# Mutating a minibinder against a bacterial hemerythrin domain

The target is a hemerythrin HHE cation binding domain-containing protein from Alicyclobacillus.

Target sequence: MRRRRHESLQPLTRHHHYALVVAMHLVRREQPASALAAELRHFWENGGQAHFREEEEILLPAYAKYGSLERPEIVQMLVEHVKIRSLVSRALEDGDESVFEELGALLRAHVQLEEQTVFPLIEDTLQEPDLARLAPFFEEHRASSPYAGGAEQQNPS

Starting binder: RRFRVILFDDPFLPPGESAFDLYDDDDKILHGMRYRGYVYLIDFDSPDTPLYEIPWDDFKRLFPDAKEVLR

A model of the two together, with the target as the first chain:
Amino acid sequence: MRRRRHESLQPLTRHHHYALVVAMHLVRREQPASALAAELRHFWENGGQAHFREEEEILLPAYAKYGSLERPEIVQMLVEHVKIRSLVSRALEDGDESVFEELGALLRAHVQLEEQTVFPLIEDTLQEPDLARLAPFFEEHRASSPYAGGAEQQNPS
Amino acid sequence: RRFRVILFDDPFLPPGESAFDLYDDDDKILHGMRYRGYVYLIDFDSPDTPLYEIPWDDFKRLFPDAKEVLR
Repeated sequence: MRRRRHESLQPLTRHHHYALVVAMHLVRREQPASALAAELRHFWENGGQAHFREEEEILLPAYAKYGSLERPEIVQMLVEHVKIRSLVSRALEDGDESVFEELGALLRAHVQLEEQTVFPLIEDTLQEPDLARLAPFFEEHRASSPYAGGAEQQNPS
Repeated sequence: RRFRVILFDDPFLPPGESAFDLYDDDDKILHGMRYRGYVYLIDFDSPDTPLYEIPWDDFKRLFPDAKEVLR
């Protein structure tokens, strides 16, 4: 029987789909470096950074009420956030295309860690009311994010 | 065989592209995303999280019931 992701965490999992596609393109390097950099920049600036902050500022603080941040899988998750930020900065700010494959592999492994280990741990640690309360915080964070719709034109309806 | 798609909209996803879940009857079988002319299918439940890349035209032929939901 499959374990379903808790409804409150589904937005994080859906964004992980996008992250995995970007990660695969970075690893394969079948597109020109300029196209890969543009794709990475769009992903990172229009949701990727905000996604990491949601995990650091909403998800993990809620988990920490009942669980330990000292667990190896949580420590690894946080270290990987910093490593990914560092590699993204090198790729986009320094123009260093030599890091694309490393970044893609790390991003893929990071998503796997969260989906297969960290999210199930959090779901087992939090009670249903604590999990359910996360959904409005994620919704509010995403609605007010400067990265959501940042480069999009405002359309009249 | 009947496949059903549930579409999701989220401001962190690329404009005009969508995440969806693919069901075989009532069982979710894969996570999906249409992106830049491809459909990507992923199984987060498998340890290696396999990701399949299918051109949009091929996906439409393989899963005609899903075509009307995805734009």

All structures and changes in binding here come from calculation, not experiment.

## 1. Phe12→Asp/Pro15→Asn/Asp45→Asn

The binder's Phe12 lies against a broad target patch including His15, His51 and Arg142, Pro15 touches Glu152, and Asp45 forms a salt bridge with Arg2. What happens when all three loop positions change?

Prediction: The mutations are harmless, and the starting design remains the reference. The binder shifts, with Asp12 meeting the target's His42 and Asn46, Asn15 losing contact and Asn45 still beside Arg2. The original loop contacts appear replaceable.

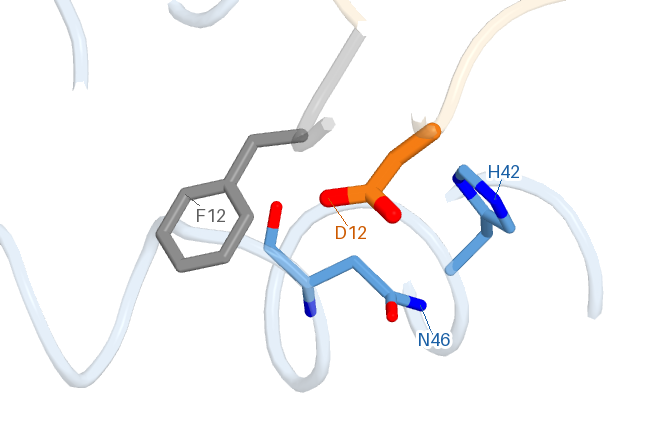
Phe12→Asp near the target's His42 and Asn46, old binder overlaid on the new pose; close-ups show old side chains gray, new ones orange and target residues blue. In every panel, a dashed line is a polar contact in that particular model; the description keeps to bonds found in a majority of the models.

## 2. Phe20→Gln

Phe20, on the binder's second strand, has no lasting contact with the target. Does its identity matter?

Prediction: The variant ranks far worse. Gln20 makes no steady contact either, but the binder's Tyr35 and Phe44 lose some of theirs. The aromatic ring may support the fold that positions them.

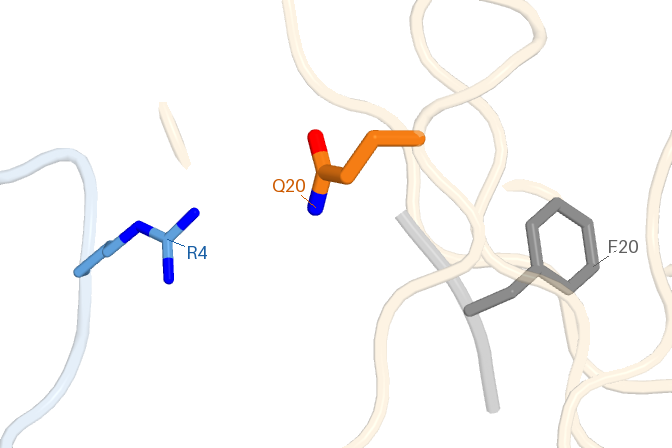
Phe20→Gln and the target's Arg4, old binder overlaid on the new pose.

## 3. Pro14→Glu/Asp21→Glu/Thr49→Ile

The binder's Pro14 rests on the target's Tyr18, Asp21 has no steady partner, and Thr49 hydrogen-bonds to Gln112. How do two glutamates and an isoleucine fare?

Prediction: Affinity rises, and this variant becomes the reference. Glu14 meets the target's His42, Glu21 grazes Gln10, and Ile49 lies against Leu20 and Gln112. Isoleucine's greasier side chain plausibly suits the leucine, though any of the three could be responsible.

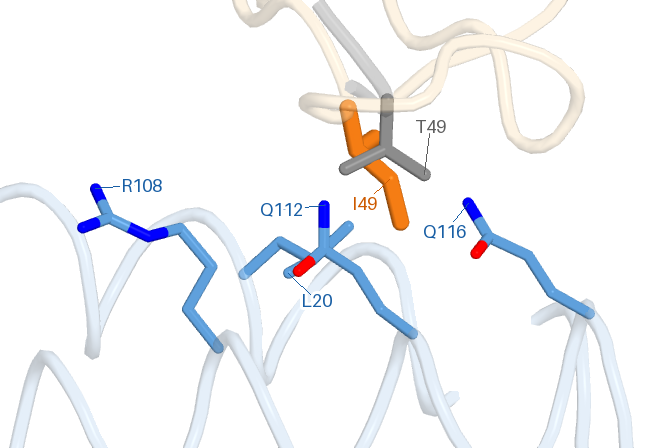
Thr49→Ile with the target's Leu20, Arg108, Gln112 and Gln116.

## 4. His31→Tyr

His31, on the binder's third strand, hydrogen-bonds to the target's His17. What does a larger ring do here?

Prediction: Tyrosine is favored by the calculation and joins the reference. It lies against the target's Thr13 and Arg14 and hydrogen-bonds to Gln10. As the pose shifts, the binder's Asp10 also pairs with Arg14. Fuller coverage of this helix probably explains the gain.

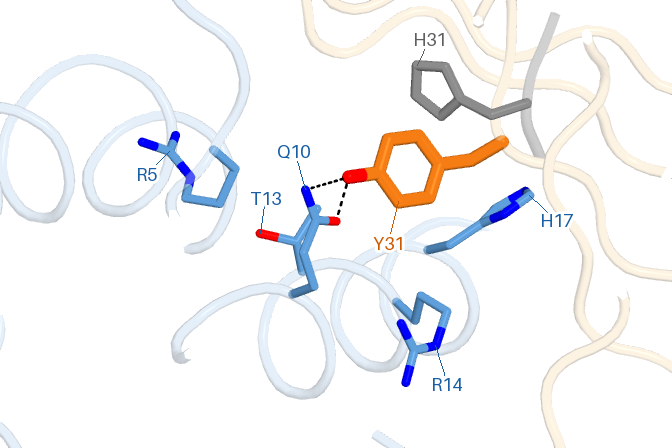
His31→Tyr with the target's Gln10, Thr13, Arg14 and His17, old binder overlaid on the new pose.

## 5. Arg36→Gln/Tyr40→Met/Glu53→Arg

The binder's Arg36 and Glu53 form salt bridges with the target's Glu39 and Arg28. Tyr40 covers Val21 and Met24 and hydrogen-bonds to His25. Can these positions take different chemistry?

Prediction: The set is very harmful, and the binder cannot be placed with confidence. Likely causes include losing Arg36's charge, losing Tyr40's ring and hydroxyl, and setting a positive charge opposite the target's Arg28.

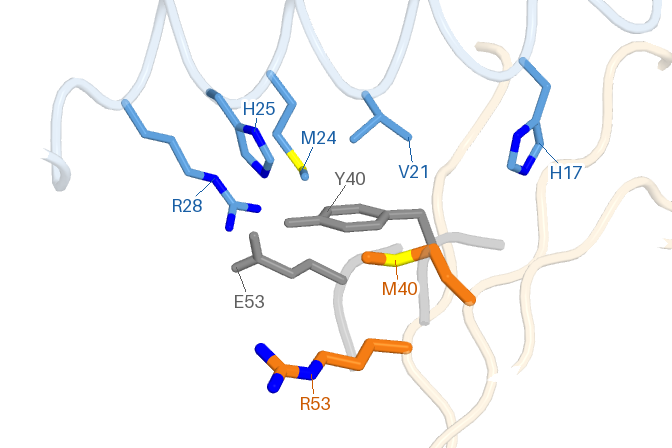
Tyr40→Met and Glu53→Arg with the target's His17, Val21, Met24, His25 and Arg28.

## 6. Asp45→Ser

In the reference, the binder's Asp45 only brushes the target's Arg2. Does a small neutral residue change anything?

Prediction: Affinity holds steady, so the reference keeps aspartate. Ser45 contacts Arg2 and makes a backbone hydrogen bond with it. As in round 1, the negative charge seems optional.

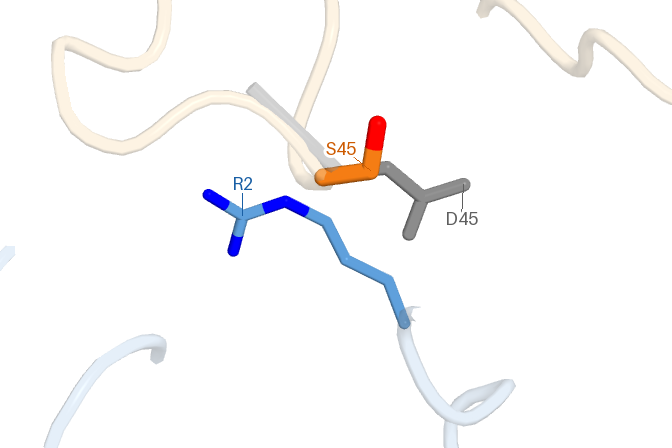
Asp45→Ser beside the target's Arg2.

## 7. Ile6→Ala/Lys28→Ile/Glu53→Gln

The binder's Ile6 touches the target's Gln153, Lys28 grazes Gln10, and Glu53 contacts Met24 while pairing with Arg28. What follows from trimming one side chain and neutralizing two?

Prediction: This combination ranks worse. Ala6 loses contact, Ile28 grazes the target's Arg4, and Gln53 makes a hydrogen bond in place of the salt bridge. That bridge vanished harmlessly in round 1, so the other mutations or the shifted pose may matter more.

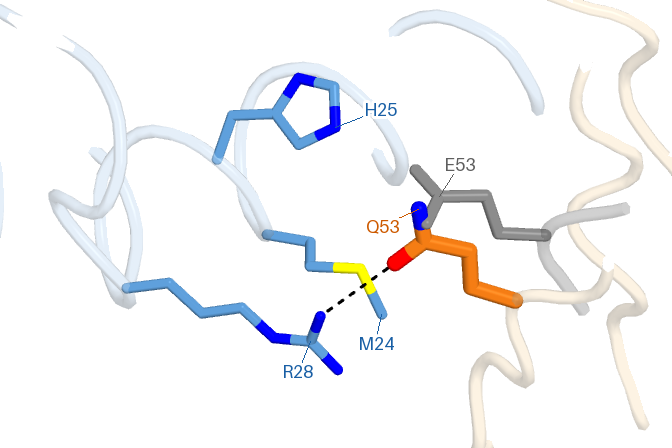
Glu53→Gln with the target's Met24, His25 and Arg28.

## 8. Phe8→Glu/Ile42→Leu/Ile49→Gly

The binder's Phe8 leans on the target's Arg14, Ile42 on His17 and Leu20, and Ile49 on Gln112 and Gln116. What if all three nonpolar residues are swapped?

Prediction: Affinity falls sharply. Glu8 does form a salt bridge with Arg14, but Leu42 keeps only His17 and Gly49 loses contact. Glycine removes packing and can loosen a loop, making it a reasonable suspect.

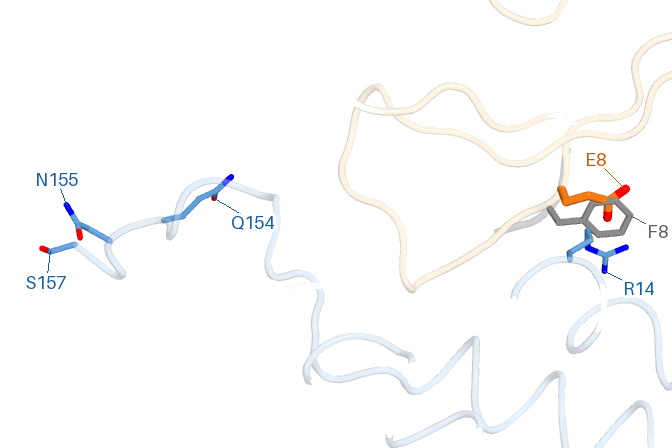
Phe8→Glu with the target's Arg14, Gln154, Asn155 and Ser157.

## 9. Arg4→Tyr/Leu41→Arg/Asp45→Trp

The binder's Arg4 has no steady partner, while Leu41 and Asp45 only skim the target's His17 and Arg2. How do large replacements fare at these positions?

Prediction: They are strongly disfavored, and no reliable pose emerges. The old contacts offer little explanation. Arginine at 41 might disturb the binder's core, or tryptophan might crowd the loop.

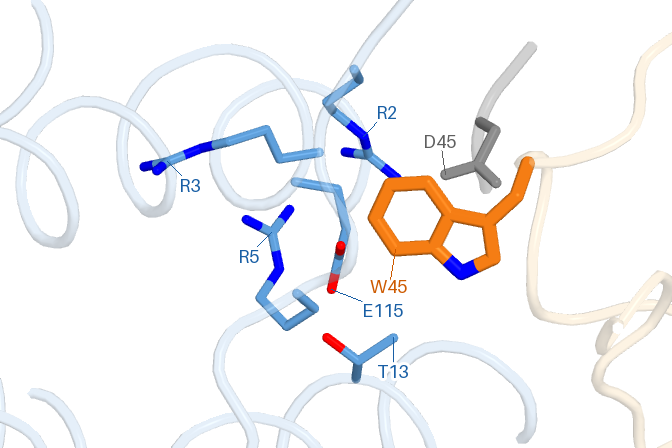
Asp45→Trp overlaid on the reference pose, with the target's Arg2, Arg3, Arg5, Thr13 and Glu115.

## 10. Pro50→Glu

The binder's Pro50 sits in a loop without steady target contact. Does its rigid ring matter?

Prediction: The swap is harmless, and the reference is unchanged. Glu50 finds no partner either, suggesting a tolerant position outside the interface.

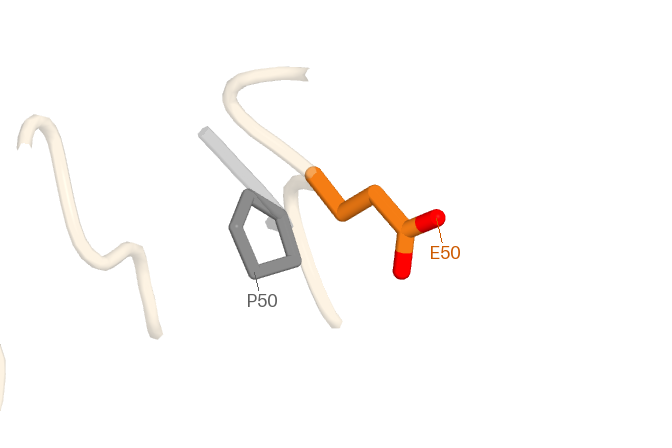
Pro50→Glu, with no target residue close enough to draw.

## 11. Glu14→Ser/Phe44→Met/Val69→Leu

The binder's Glu14 hydrogen-bonds to the target's His42, and Phe44 nestles among Thr13, His16, His17, Leu20 and Glu115. Val69 makes no steady contact. How does the interface respond to these replacements?

Prediction: The variant ranks worse. Ser14 loses His42, and Leu69 stays off the interface. Met44 touches the same residues as phenylalanine, but a flexible chain may fill the site less well than a flat ring. The effects cannot be separated here.

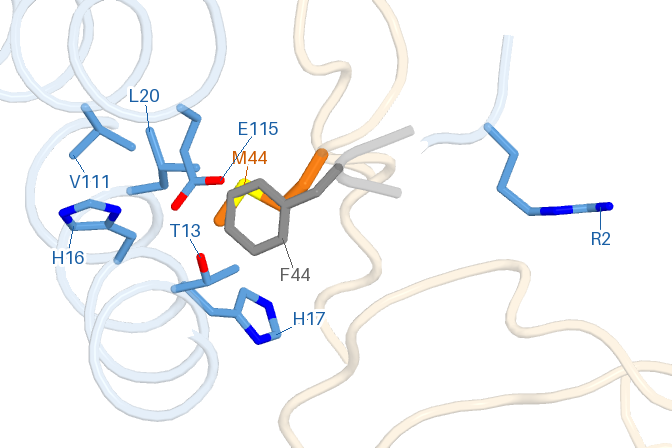
Phe44→Met among the target's Thr13, His16, His17, Leu20 and Glu115.

## 12. Asp10→Asn/Leu51→Phe/Arg71→Ala

The binder's Asp10 pairs with the target's Arg14, Leu51 covers Leu20, Val21 and Met24, and Arg71 has no steady partner. What comes of removing two charges and adding a ring?

Prediction: Affinity barely moves, and the reference stands. Asn10 gives up the salt bridge and grazes the target's Glu140, while Ala71 stays clear. Phe51 covers the same nonpolar patch as leucine, which apparently accepts either shape.

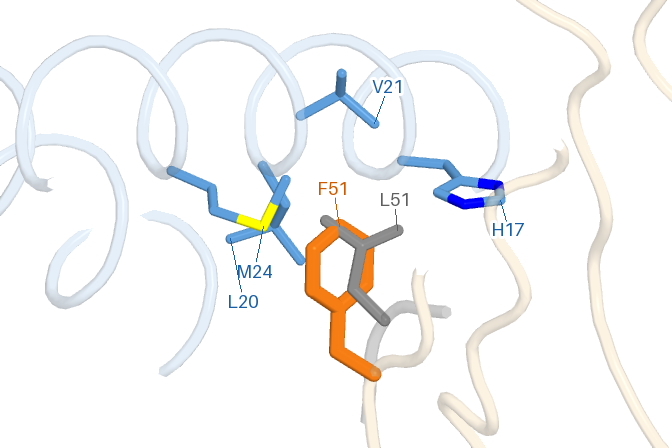
Leu51→Phe with the target's His17, Leu20, Val21 and Met24.

## 13. Arg4→Thr/Pro47→Asp/Ile49→His

The binder's Pro47 makes a backbone hydrogen bond with the target's Gln116, Ile49 lies against Gln112 and Gln116, and Arg4 has no steady contact. How do these polar replacements behave?

Prediction: The variant ranks far worse. Thr4 remains unpartnered, Asp47 makes its backbone bond with the target's Arg108 instead, and His49 only skims Met24 and Arg108. As in round 8, losing Ile49's packing may contribute, and losing proline could reshape the loop.

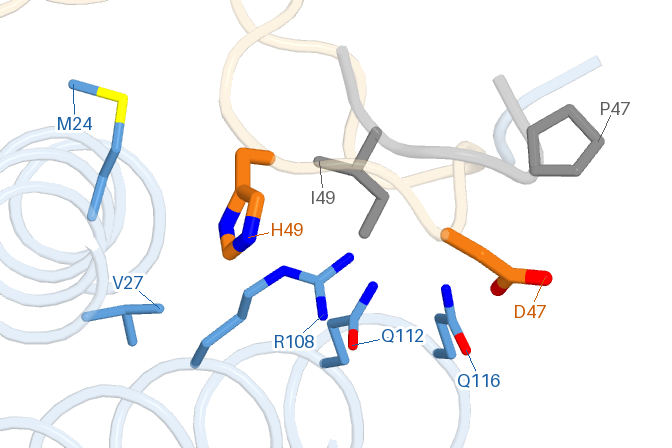
Pro47→Asp and Ile49→His with the target's Met24, Arg108, Gln112 and Gln116, old binder overlaid on the new pose.

## 14. Tyr31→Phe/Asp45→Gln/Glu68→Lys

The binder's Tyr31 covers the target's Thr13 and Arg14 and hydrogen-bonds to Gln10. Asp45 brushes Arg2, and Glu68 has no steady partner. What does dropping a hydroxyl and two acids do?

Prediction: The mutations are harmful. Phe31 keeps the packing without the hydrogen bond, Gln45 skims the target's N-terminus, and Lys68 stays unpartnered. The binder shifts, and its Asp10 leaves Arg14. The missing hydroxyl could matter, as could the more positive charge against an arginine-rich surface.

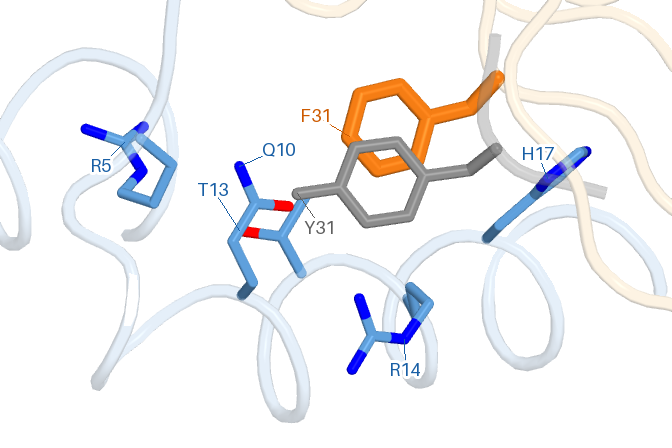
Tyr31→Phe with the target's Gln10, Thr13, Arg14 and His17.

## 15. Ile6→Trp

Ile6, on the binder's first strand, touches Gln153 in the target's tail. What difference does tryptophan make?

Prediction: The ranking is about the same, and isoleucine stays. The pose shifts and Trp6 meets the target's Pro146, seemingly trading one peripheral contact for another.

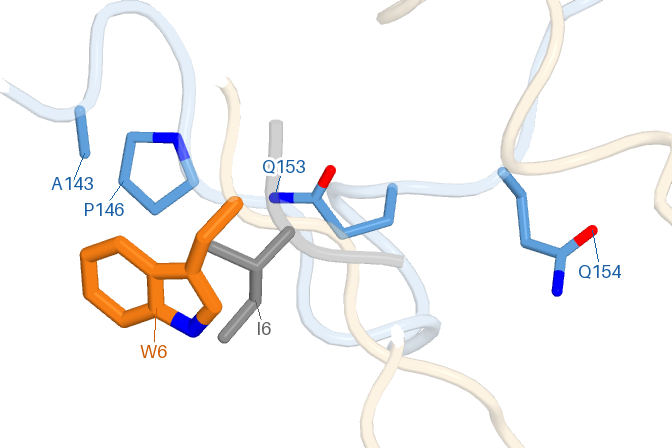
Ile6→Trp with the target's Ala143, Pro146, Gln153 and Gln154.

## 16. Phe8→Lys/Asp10→Glu/Ile42→Ala

The binder's Phe8 leans on the target's Arg14, Asp10 forms a salt bridge with it, and Ile42 touches His17 and Leu20. What happens with a new positive charge, a longer acid and a smaller strand residue?

Prediction: The set is helpful and becomes the reference. Glu10 keeps the salt bridge, Ala42 touches only His17, and Lys8 sits near Arg14 despite their like charges. In the shifted pose, the binder's Tyr31 gives up Gln10 but reaches His17, and Ile49 reaches Glu115. Alanine may let the binder settle closer, but no mutation is tested alone.

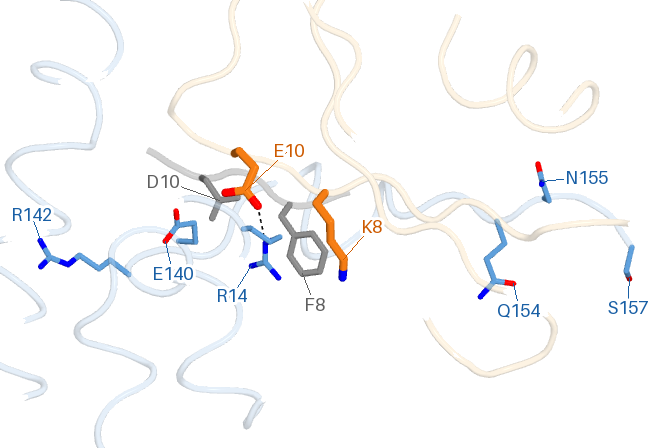
Phe8→Lys and Asp10→Glu with the target's Arg14, Glu140 and Arg142.

## 17. Glu10→Met/Glu21→Lys/Gly32→Lys

The binder's Glu10 and Glu21 both form salt bridges with the target's Arg14, and Gly32 skims His17. How does a more positive binder fare?

Prediction: It ranks far worse, with no trustworthy pose. Losing the bridge at position 10 was tolerated in round 12, but here both acids go and Lys21 may repel Arg14. Lysine could also be too bulky in place of Gly32.

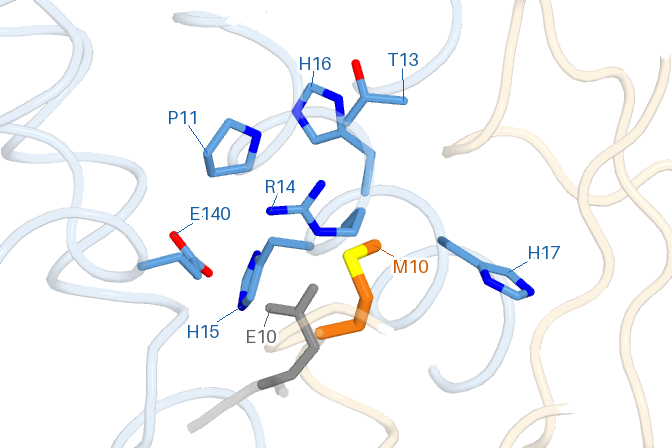
Glu10→Met overlaid on the reference pose, with the target's Thr13, Arg14, His15, His17 and Glu140.

## What this target wants

The best design comes from round 16. It carries Phe8→Lys/Asp10→Glu/Pro14→Glu/Asp21→Glu/His31→Tyr/Ile42→Ala/Thr49→Ile and ranks far above the start, with a confidently predicted interface.

Final binder: RRFRVILKDEPFLEPGESAFELYDDDDKILYGMRYRGYVYLADFDSPDIPLYEIPWDDFKRLFPDAKEVLR

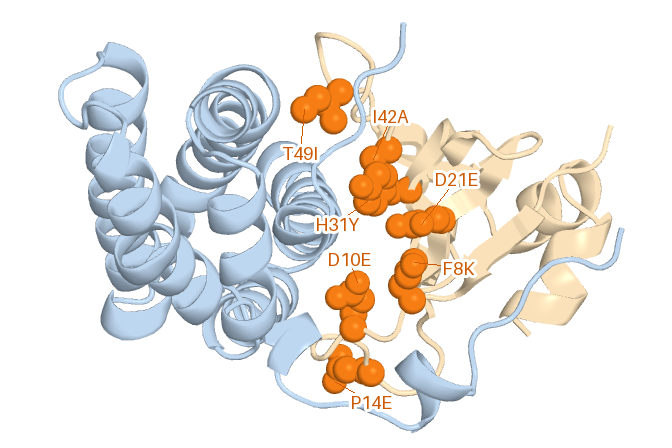
The final complex, target pale blue and binder pale orange, with changed side chains as orange spheres.

The predictions favor aromatic and nonpolar side chains along the target helix from Thr13 to His25. On the binder, that means Tyr31, Met33, Tyr35, Tyr40, Phe44 and leucine or phenylalanine at 51, with room for a small residue at 42. Next door, Ile49 packs against the target's Gln112 and Gln116. Tyr31 is the only gain shown in isolation, while Met33 and Tyr35 were never varied.

Around this core, the favored design mostly complements the target's charges: Glu10 and Glu21 face Arg14, Arg36 faces Glu39, and Glu53 faces Arg28. A single salt bridge guarantees little, and the binder's positions 6, 45 and 50 tolerate some change.

The calculation disfavors replacing the binder's Phe20 with glutamine, even though it makes no steady target contact. With less certainty, since these came in combinations, it argues against glycine or histidine at 49, methionine at 40 or 44, and positive charges at 21 or 53, opposite the target's arginines.